The binder covers a patch of the target that is greasy in the middle and charged at the edges. Leucine and tryptophan side chains on its helices lie beside a strand surface with aromatic and aliphatic residues, while acidic residues and a threonine-bearing loop sit around them. The target is the ribosomal silencing factor RsfS from Halobacteroidaceae, and the binder is a nanobody, numbered here sequentially along its chain. Nothing below has been tested for binding at the bench: structures and outcomes alike are computed.

Target sequence: MELGDVETNKLAKKIASAAAKKAEDLLVLDMREITTLADYFIICSGSSTPHVRAILNAIGDDLEEEVRPVRKEGTDNNRWIVLDYADVIVHIFHQEEREHYNLEKLWGDAKEVSWQDL

Starting nanobody: EVQLVESGGGLVQPGGSLRLSCAASGVTFGNYIMGWFRQAPGKGREFVATHKYIEGKDRTNYADSVKGRFTISRDNAGNSVYLQMNSLRAEDTAVYYCLFVEISTERAIPKPPYWGQGTQVTVSS

In the starting model, the binder's Ile33 (CDR1) and Ile103 (CDR3) lie against target Trp107, and its Lys52 (CDR2) forms a salt bridge with target Asp109. Each design below changes the current lead, which at first is this starting nanobody.

The first design combines isoleucine 54 to leucine in CDR2 with lysine 111 to arginine in CDR3. Ile54 rests on target Thr35, and Lys111 only grazes target Trp80. What do the two mutations do together?

Prediction: the modelled interface improves, and both mutations carry forward. Leu54 now lies against target Trp107, and Arg111 forms a salt bridge with target Glu73. Attraction between opposite charges plausibly helps, but the mutations arrive together, so neither can claim the gain.

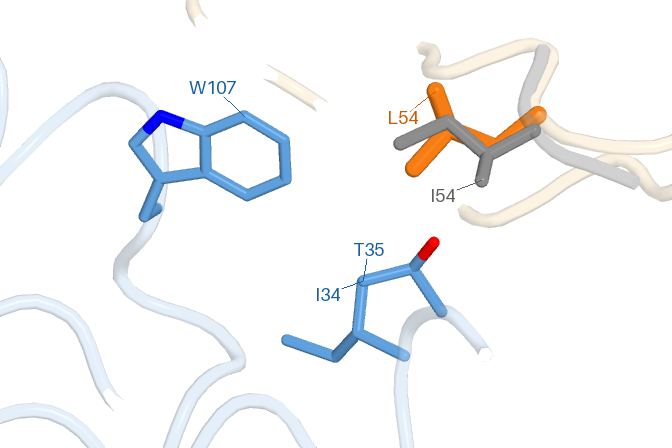
Isoleucine 54 to leucine, with the old side chain in gray, the new one in orange and target residues Ile34, Thr35 and Trp107 in blue. Here and below, any dashes link polar atoms that lie close in one sampled model; the text goes by what most predictions agree on, which may be fewer bonds.

Next comes threonine 105 to asparagine, in CDR3. The threonine makes only slight contact with target Leu37. Does a larger polar side chain matter here?

Prediction: the effect is neutral, and the current lead stays. Asn105 brushes Leu37 just as lightly, so the position probably contributes little either way.

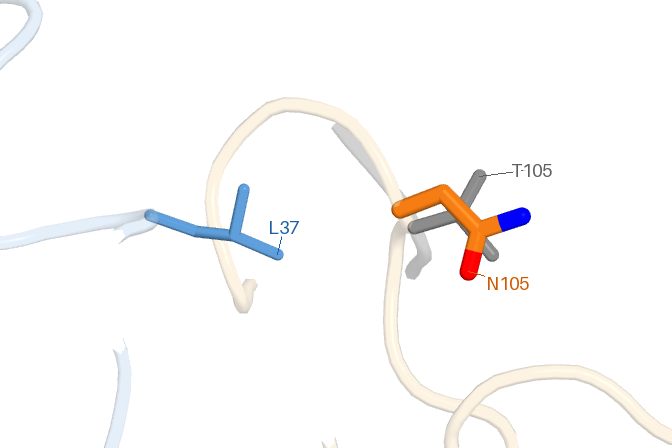
Threonine 105 to asparagine, beside target Leu37.

Proline 113 to phenylalanine is a change near the end of CDR3. Pro113 rests on target Tyr101. What might a large aromatic ring do in its place?

Prediction: this is a better predicted binder and becomes the current lead. Phe113 keeps Tyr101 and also reaches target Trp80, Leu103 and Leu106. Neighboring Arg111 now lies along Trp80 and Val82, while Pro112 lets go of Trp80 and Tyr101. The likely reason is that a big nonpolar ring suits this greasy, aromatic surface.

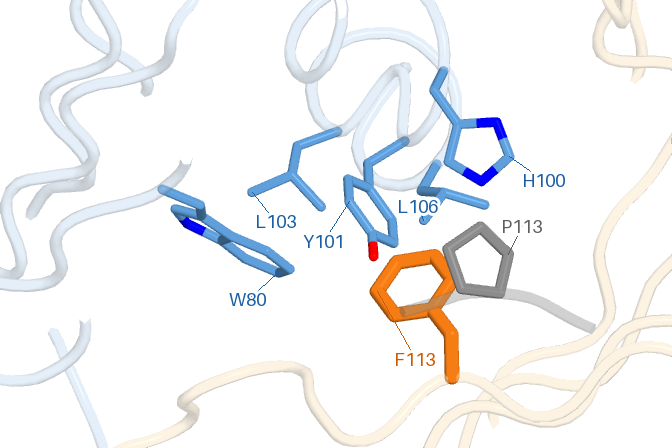
Proline 113 to phenylalanine, with target residues Trp80, His100, Tyr101, Leu103 and Leu106.

Position 105 comes up again, this time as threonine 105 to alanine. The threonine still has only its light touch on target Leu37. Is anything lost by trimming it?

Prediction: no real change, so the mutation is not carried forward. Ala105 also just grazes Leu37, which fits a side chain that does little at the interface.

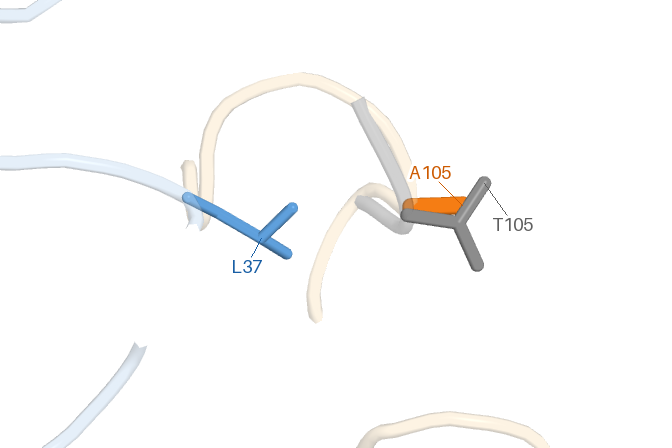
Threonine 105 to alanine, beside target Leu37.

Isoleucine 103 to methionine swaps one nonpolar CDR3 side chain for another. Ile103 lies against target Trp107. Does the shape of the side chain matter?

Prediction: the calculation favors neither version, and the current lead keeps isoleucine. Met103 still covers Trp107. Nearby, Ile109 gains contact with target Asp84 and Arg107 loses contact with target Ala86. Both side chains are nonpolar, which may be why they are interchangeable here.

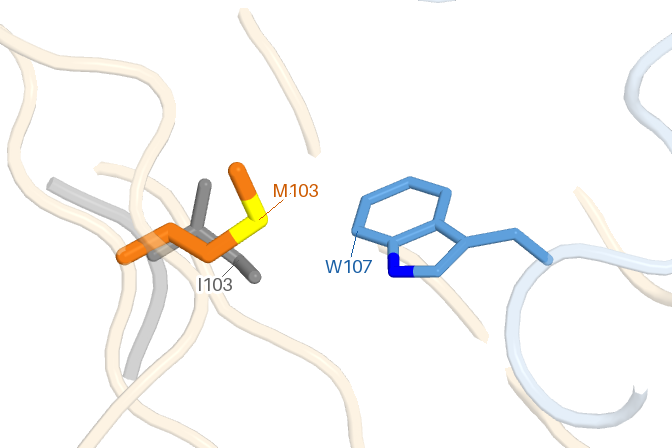
Isoleucine 103 to methionine, beside target Trp107.

Threonine 50 to valine lies at the start of CDR2. Thr50 scarcely meets target Leu106. What follows when its hydroxyl gives way to a methyl group?

Prediction: the design is predicted to bind more tightly, and valine 50 joins the current lead. Val50 now rests on Leu106, and the binder's Ile33 reaches that leucine too. Two minor contacts disappear, Asn61 with target Gly108 and Pro110 with target Phe41. A nonpolar side chain probably suits a leucine better than a polar one does.

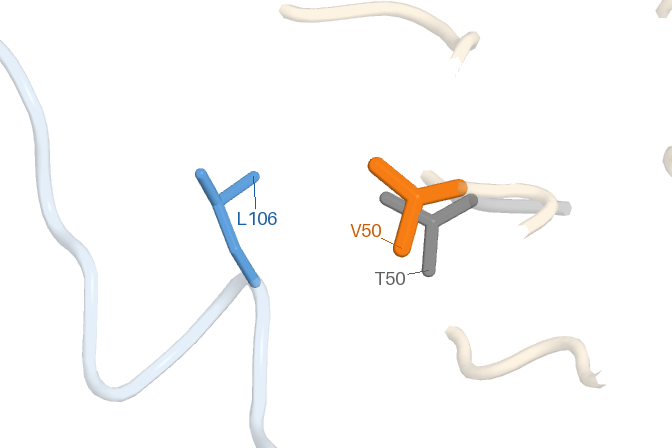
Threonine 50 to valine, beside target Leu106.

The next design pairs isoleucine 33 to lysine with leucine 54 to threonine. Ile33 lies on target Leu106 and Trp107, and Leu54 on Trp107. Can this area accept a charge and a smaller polar group?

Prediction: the effect is strongly negative, and the current lead stands. The model does not place either new side chain reliably, so no new contacts can be described. Putting a charge among nonpolar residues is a likely cost, though the two mutations cannot be separated.

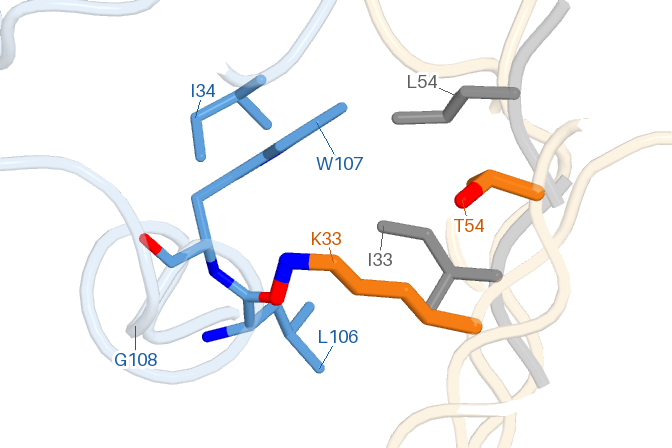
Isoleucine 33 to lysine and leucine 54 to threonine, with target residues Ile34, Leu106, Trp107 and Gly108.

Isoleucine 33 to tyrosine now comes with valine 50 to isoleucine. Ile33 covers target Leu106 and Trp107, while Val50 covers Leu106. Would more bulk at both positions fill the site better?

Prediction: the modelled interface deteriorates badly, and neither mutation is kept. Tyr33 touches and hydrogen-bonds Trp107 but no longer meets Leu106; Ile50 still does. Lys52 and Leu54 both come away from Trp107, with Leu54 moving to target Ile34. The added bulk may disturb these neighbors, but which mutation is responsible remains open.

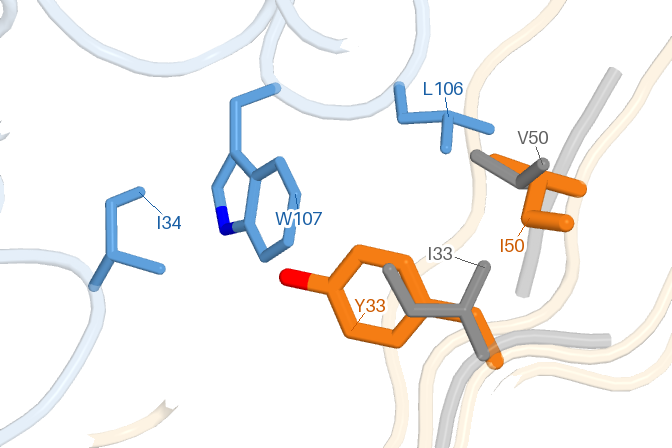
Isoleucine 33 to tyrosine and valine 50 to isoleucine, with target residues Ile34, Leu106 and Trp107.

Lysine 52 to methionine is a single mutation in CDR2. Lys52 pairs with target Asp109, hydrogen-bonds the backbone of target Leu106 and lies along Trp107. How much depends on its charge?

Prediction: this is a poorer predicted binder, so lysine stays. Met52 keeps only the Trp107 contact. Leu54 shifts from Trp107 to target Ile34 and Thr35, and Phe113 loses target Leu103. The simplest inference is that an uncharged side chain cannot replace the salt bridge to Asp109.

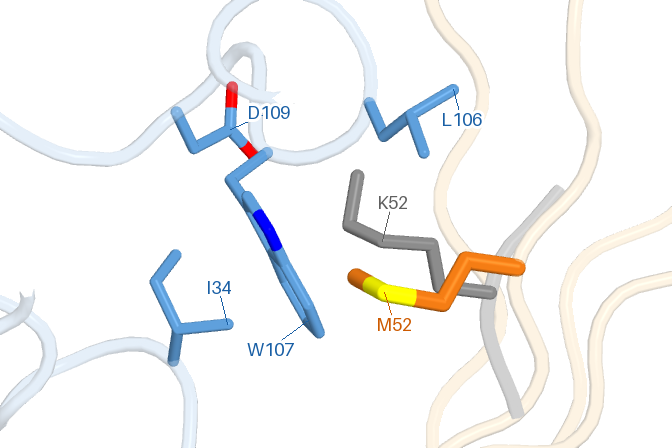
Lysine 52 to methionine, with target residues Ile34, Leu106, Trp107 and Asp109.

Two aromatic residues enter CDR2 together: valine 50 to tyrosine and leucine 54 to phenylalanine. Val50 rests on target Leu106 and Leu54 on target Trp107. Do larger rings help on this greasy ground?

Prediction: the pair is strongly disfavored by the calculation, and the current lead is unchanged. The new side chains do make contacts: Tyr50 touches Leu106 and hydrogen-bonds its backbone, and Phe54 spans Ile34, Thr35 and Trp107. However, Ile33 loses Trp107, and Glu55 loses its hydrogen bonds to target Thr36. Crowding by the larger rings may be the cause, with no way to divide the blame.

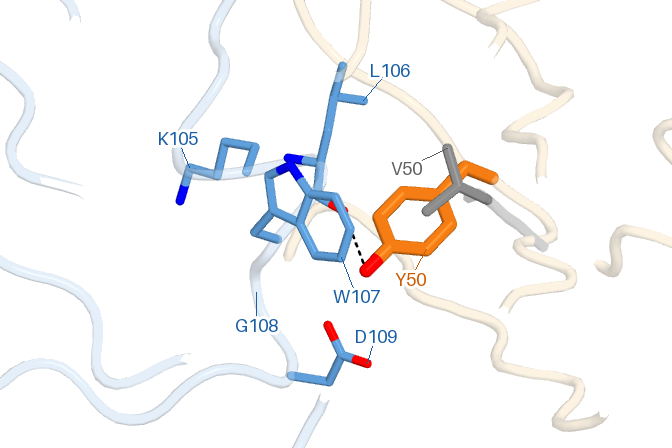
Valine 50 to tyrosine, with target residues Lys105, Leu106, Trp107, Gly108 and Asp109.

Threonine 105 to asparagine returns, now on a lead that carries Phe113 and Val50. Thr105 still only skims target Leu37. Does the new background change the answer?

Prediction: the effect is again neutral, and threonine remains. Asn105 has the same faint contact with Leu37, consistent with a position that matters little.

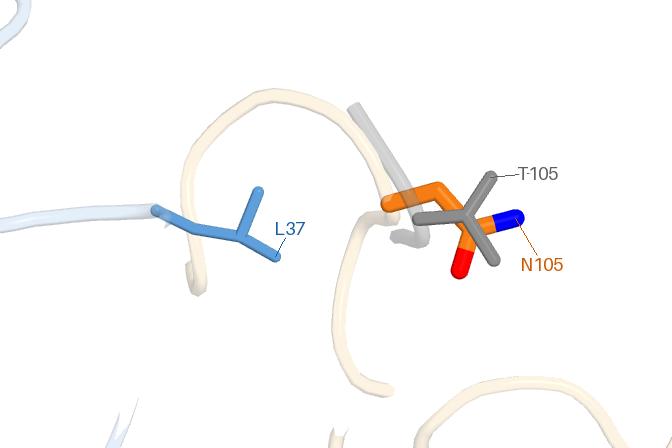
Threonine 105 to asparagine in the later background, beside target Leu37.

Glutamate 55 to leucine in CDR2 is joined by alanine 108 to tryptophan in CDR3. Glu55 touches and hydrogen-bonds target Thr35 and Thr36; Ala108 nestles against target Leu37 and Phe41. What does exchanging polarity for bulk bring?

Prediction: the design is predicted to bind far more weakly, and both mutations are dropped. Leu55 retains only contact with Thr35. Trp108 touches Leu37, Phe41, Ile89 and Trp107, but Ile33 loses Leu106 and Pro110 loses target His91. Leucine's inability to hydrogen-bond the threonines is a plausible part of the cost, although tryptophan's share is unknown.

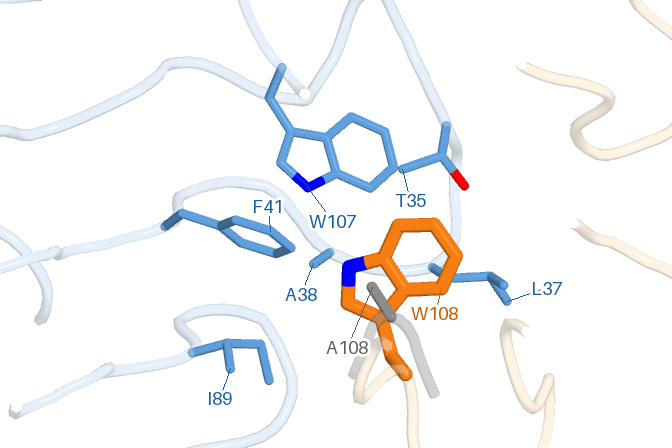
Alanine 108 to tryptophan, with target residues Thr35, Leu37, Ala38, Phe41, Ile89 and Trp107.

Glutamate 55 to aspartate keeps the acid but shortens it. Glu55 has its hydrogen bonds to target Thr35 and Thr36. Is the shorter side chain enough?

Prediction: the two versions come out level, and glutamate stays in the current lead. Asp55 makes the same contacts, including the hydrogen bond to the backbone of Thr36. The shared acid group probably explains the tie.

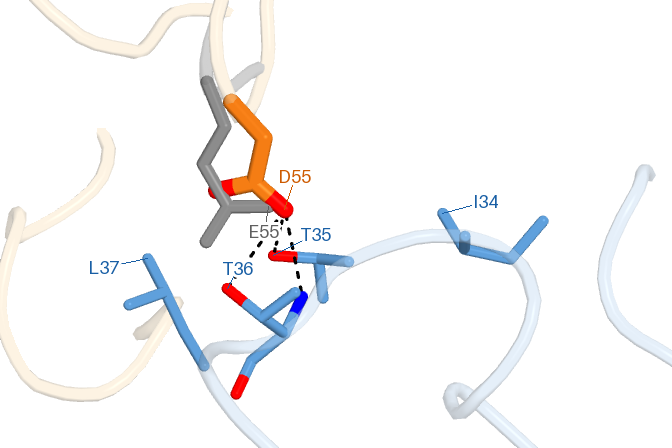
Glutamate 55 to aspartate, with target residues Ile34, Thr35, Thr36 and Leu37.

Arginine 59 to glutamate in CDR2 is combined with arginine 111 to threonine in CDR3. Arg59 hydrogen-bonds the backbone of target Glu33 and rests on Ile34. Arg111 pairs with target Glu73, lies on Trp80 and hydrogen-bonds its backbone. What happens without these two positive charges?

Prediction: the effect is negative, and both arginines stay. Glu59 sits against target Asp109, a residue of like charge, and Thr111 holds no lasting contact with the target. Lost attraction to an acidic rim is the likely theme, but the share of each mutation is unresolved.

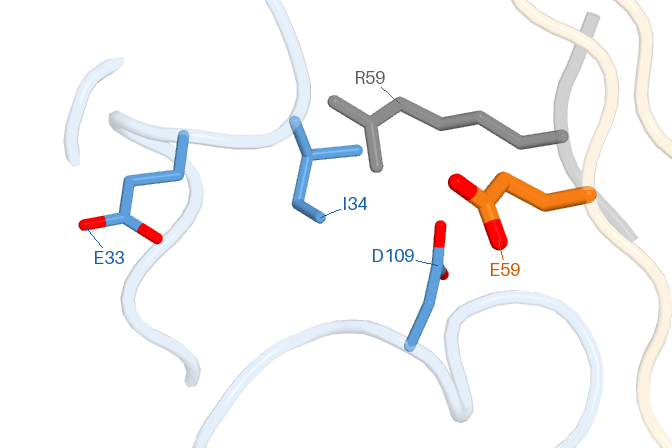
Arginine 59 to glutamate, with target residues Glu33, Ile34 and Asp109.

Glutamate 106 to phenylalanine is a lone mutation in CDR3. Glu106 barely reaches target Leu37. Could an aromatic ring find more to hold?

Prediction: the calculation disfavors it, and glutamate is retained. Yet Phe106 touches target Phe41, Leu103, Leu106 and Trp107, while the only listed loss is Pro110's contact with His91. The contacts do not explain this result.

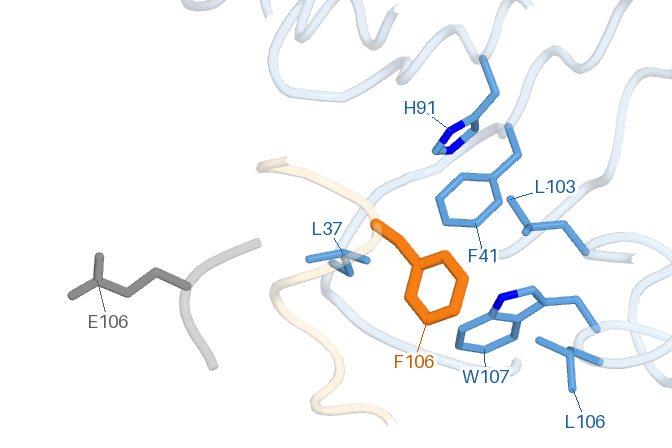
Glutamate 106 to phenylalanine, the old binder laid onto the new pose, with target residues Leu37, Phe41, His91, Leu103, Leu106 and Trp107.

Lysine 52 to leucine is tried with alanine 108 to serine. Lys52 has its salt bridge to target Asp109 and its contacts at Leu106 and Trp107; Ala108 lies on target Leu37 and Phe41. Can this pair serve as well?

Prediction: the modelled interface deteriorates, and neither mutation is adopted. Leu52 touches only Trp107, and Ser108 exchanges its nonpolar contacts for a hydrogen bond to Thr35. Leu54 also leaves Trp107. Loss of the charge facing Asp109 is again a reasonable suspect, with serine's part uncertain.

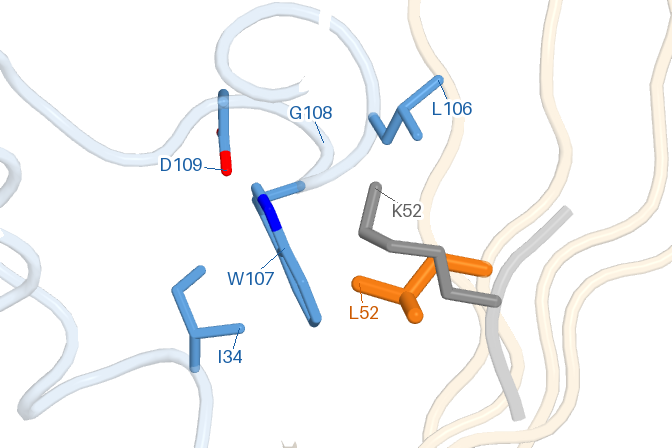
Lysine 52 to leucine, with target residues Ile34, Leu106, Trp107, Gly108 and Asp109.

Leucine 54 to serine is coupled with isoleucine 109 to valine. Leu54 covers target Trp107, and Ile109 sits on target Val82. How does the site respond to two smaller side chains?

Prediction: this is a much poorer predicted binder, and the current lead survives intact. Ser54 merely brushes Thr35, while Val109 still rests on Val82. Losing a nonpolar side chain from Trp107 may weigh heavily, but the joint change does not prove it.

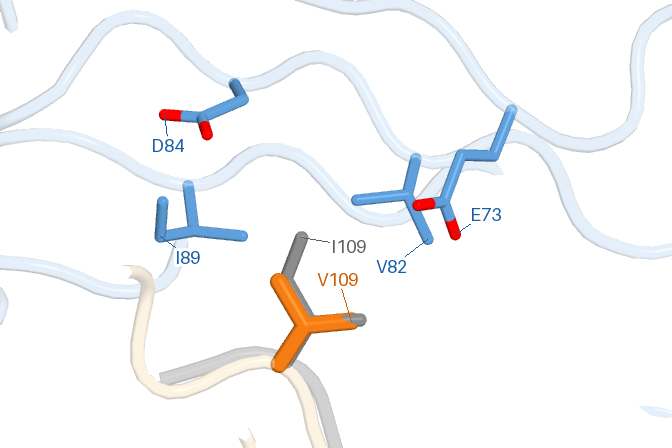
Isoleucine 109 to valine, with target residues Glu73, Val82, Asp84 and Ile89.

The best design overall is therefore the one with leucine 54, arginine 111, phenylalanine 113 and valine 50. It is predicted to be far better than the starting nanobody, with a confidently modelled interface.

Final nanobody: EVQLVESGGGLVQPGGSLRLSCAASGVTFGNYIMGWFRQAPGKGREFVAVHKYLEGKDRTNYADSVKGRFTISRDNAGNSVYLQMNSLRAEDTAVYYCLFVEISTERAIPRPFYWGQGTQVTVSS

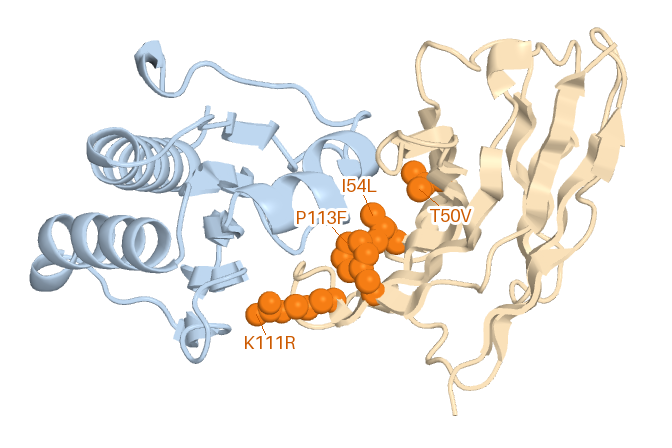
The whole final complex, target in pale blue and binder in pale orange, with the side chains that differ from the start as orange spheres.

What does this target want from a binder? The predictions favor nonpolar side chains of fitting size over target Leu106 and Trp107: isoleucine at 33, valine at 50, leucine at 54, and isoleucine or methionine at 103. Polar, charged or bulkier choices at 33, 50 and 54 fare badly, though always in pairs. Phenylalanine at 113 suits the surface around Trp80, Tyr101, Leu103 and Leu106. Around the rim, lysine at 52 is favored opposite Asp109, an acid at 55 beside Thr35 and Thr36, and, less certainly, arginines at 59 and 111 near Glu33 and Glu73. Alanine at 108 is the safer choice, since its replacements were tested only in company. Position 105 is tolerant. Above all, avoid removing charges that face opposite charges, and do not assume that more contact means better binding: phenylalanine at 106 touches more of the target and is still predicted to be worse.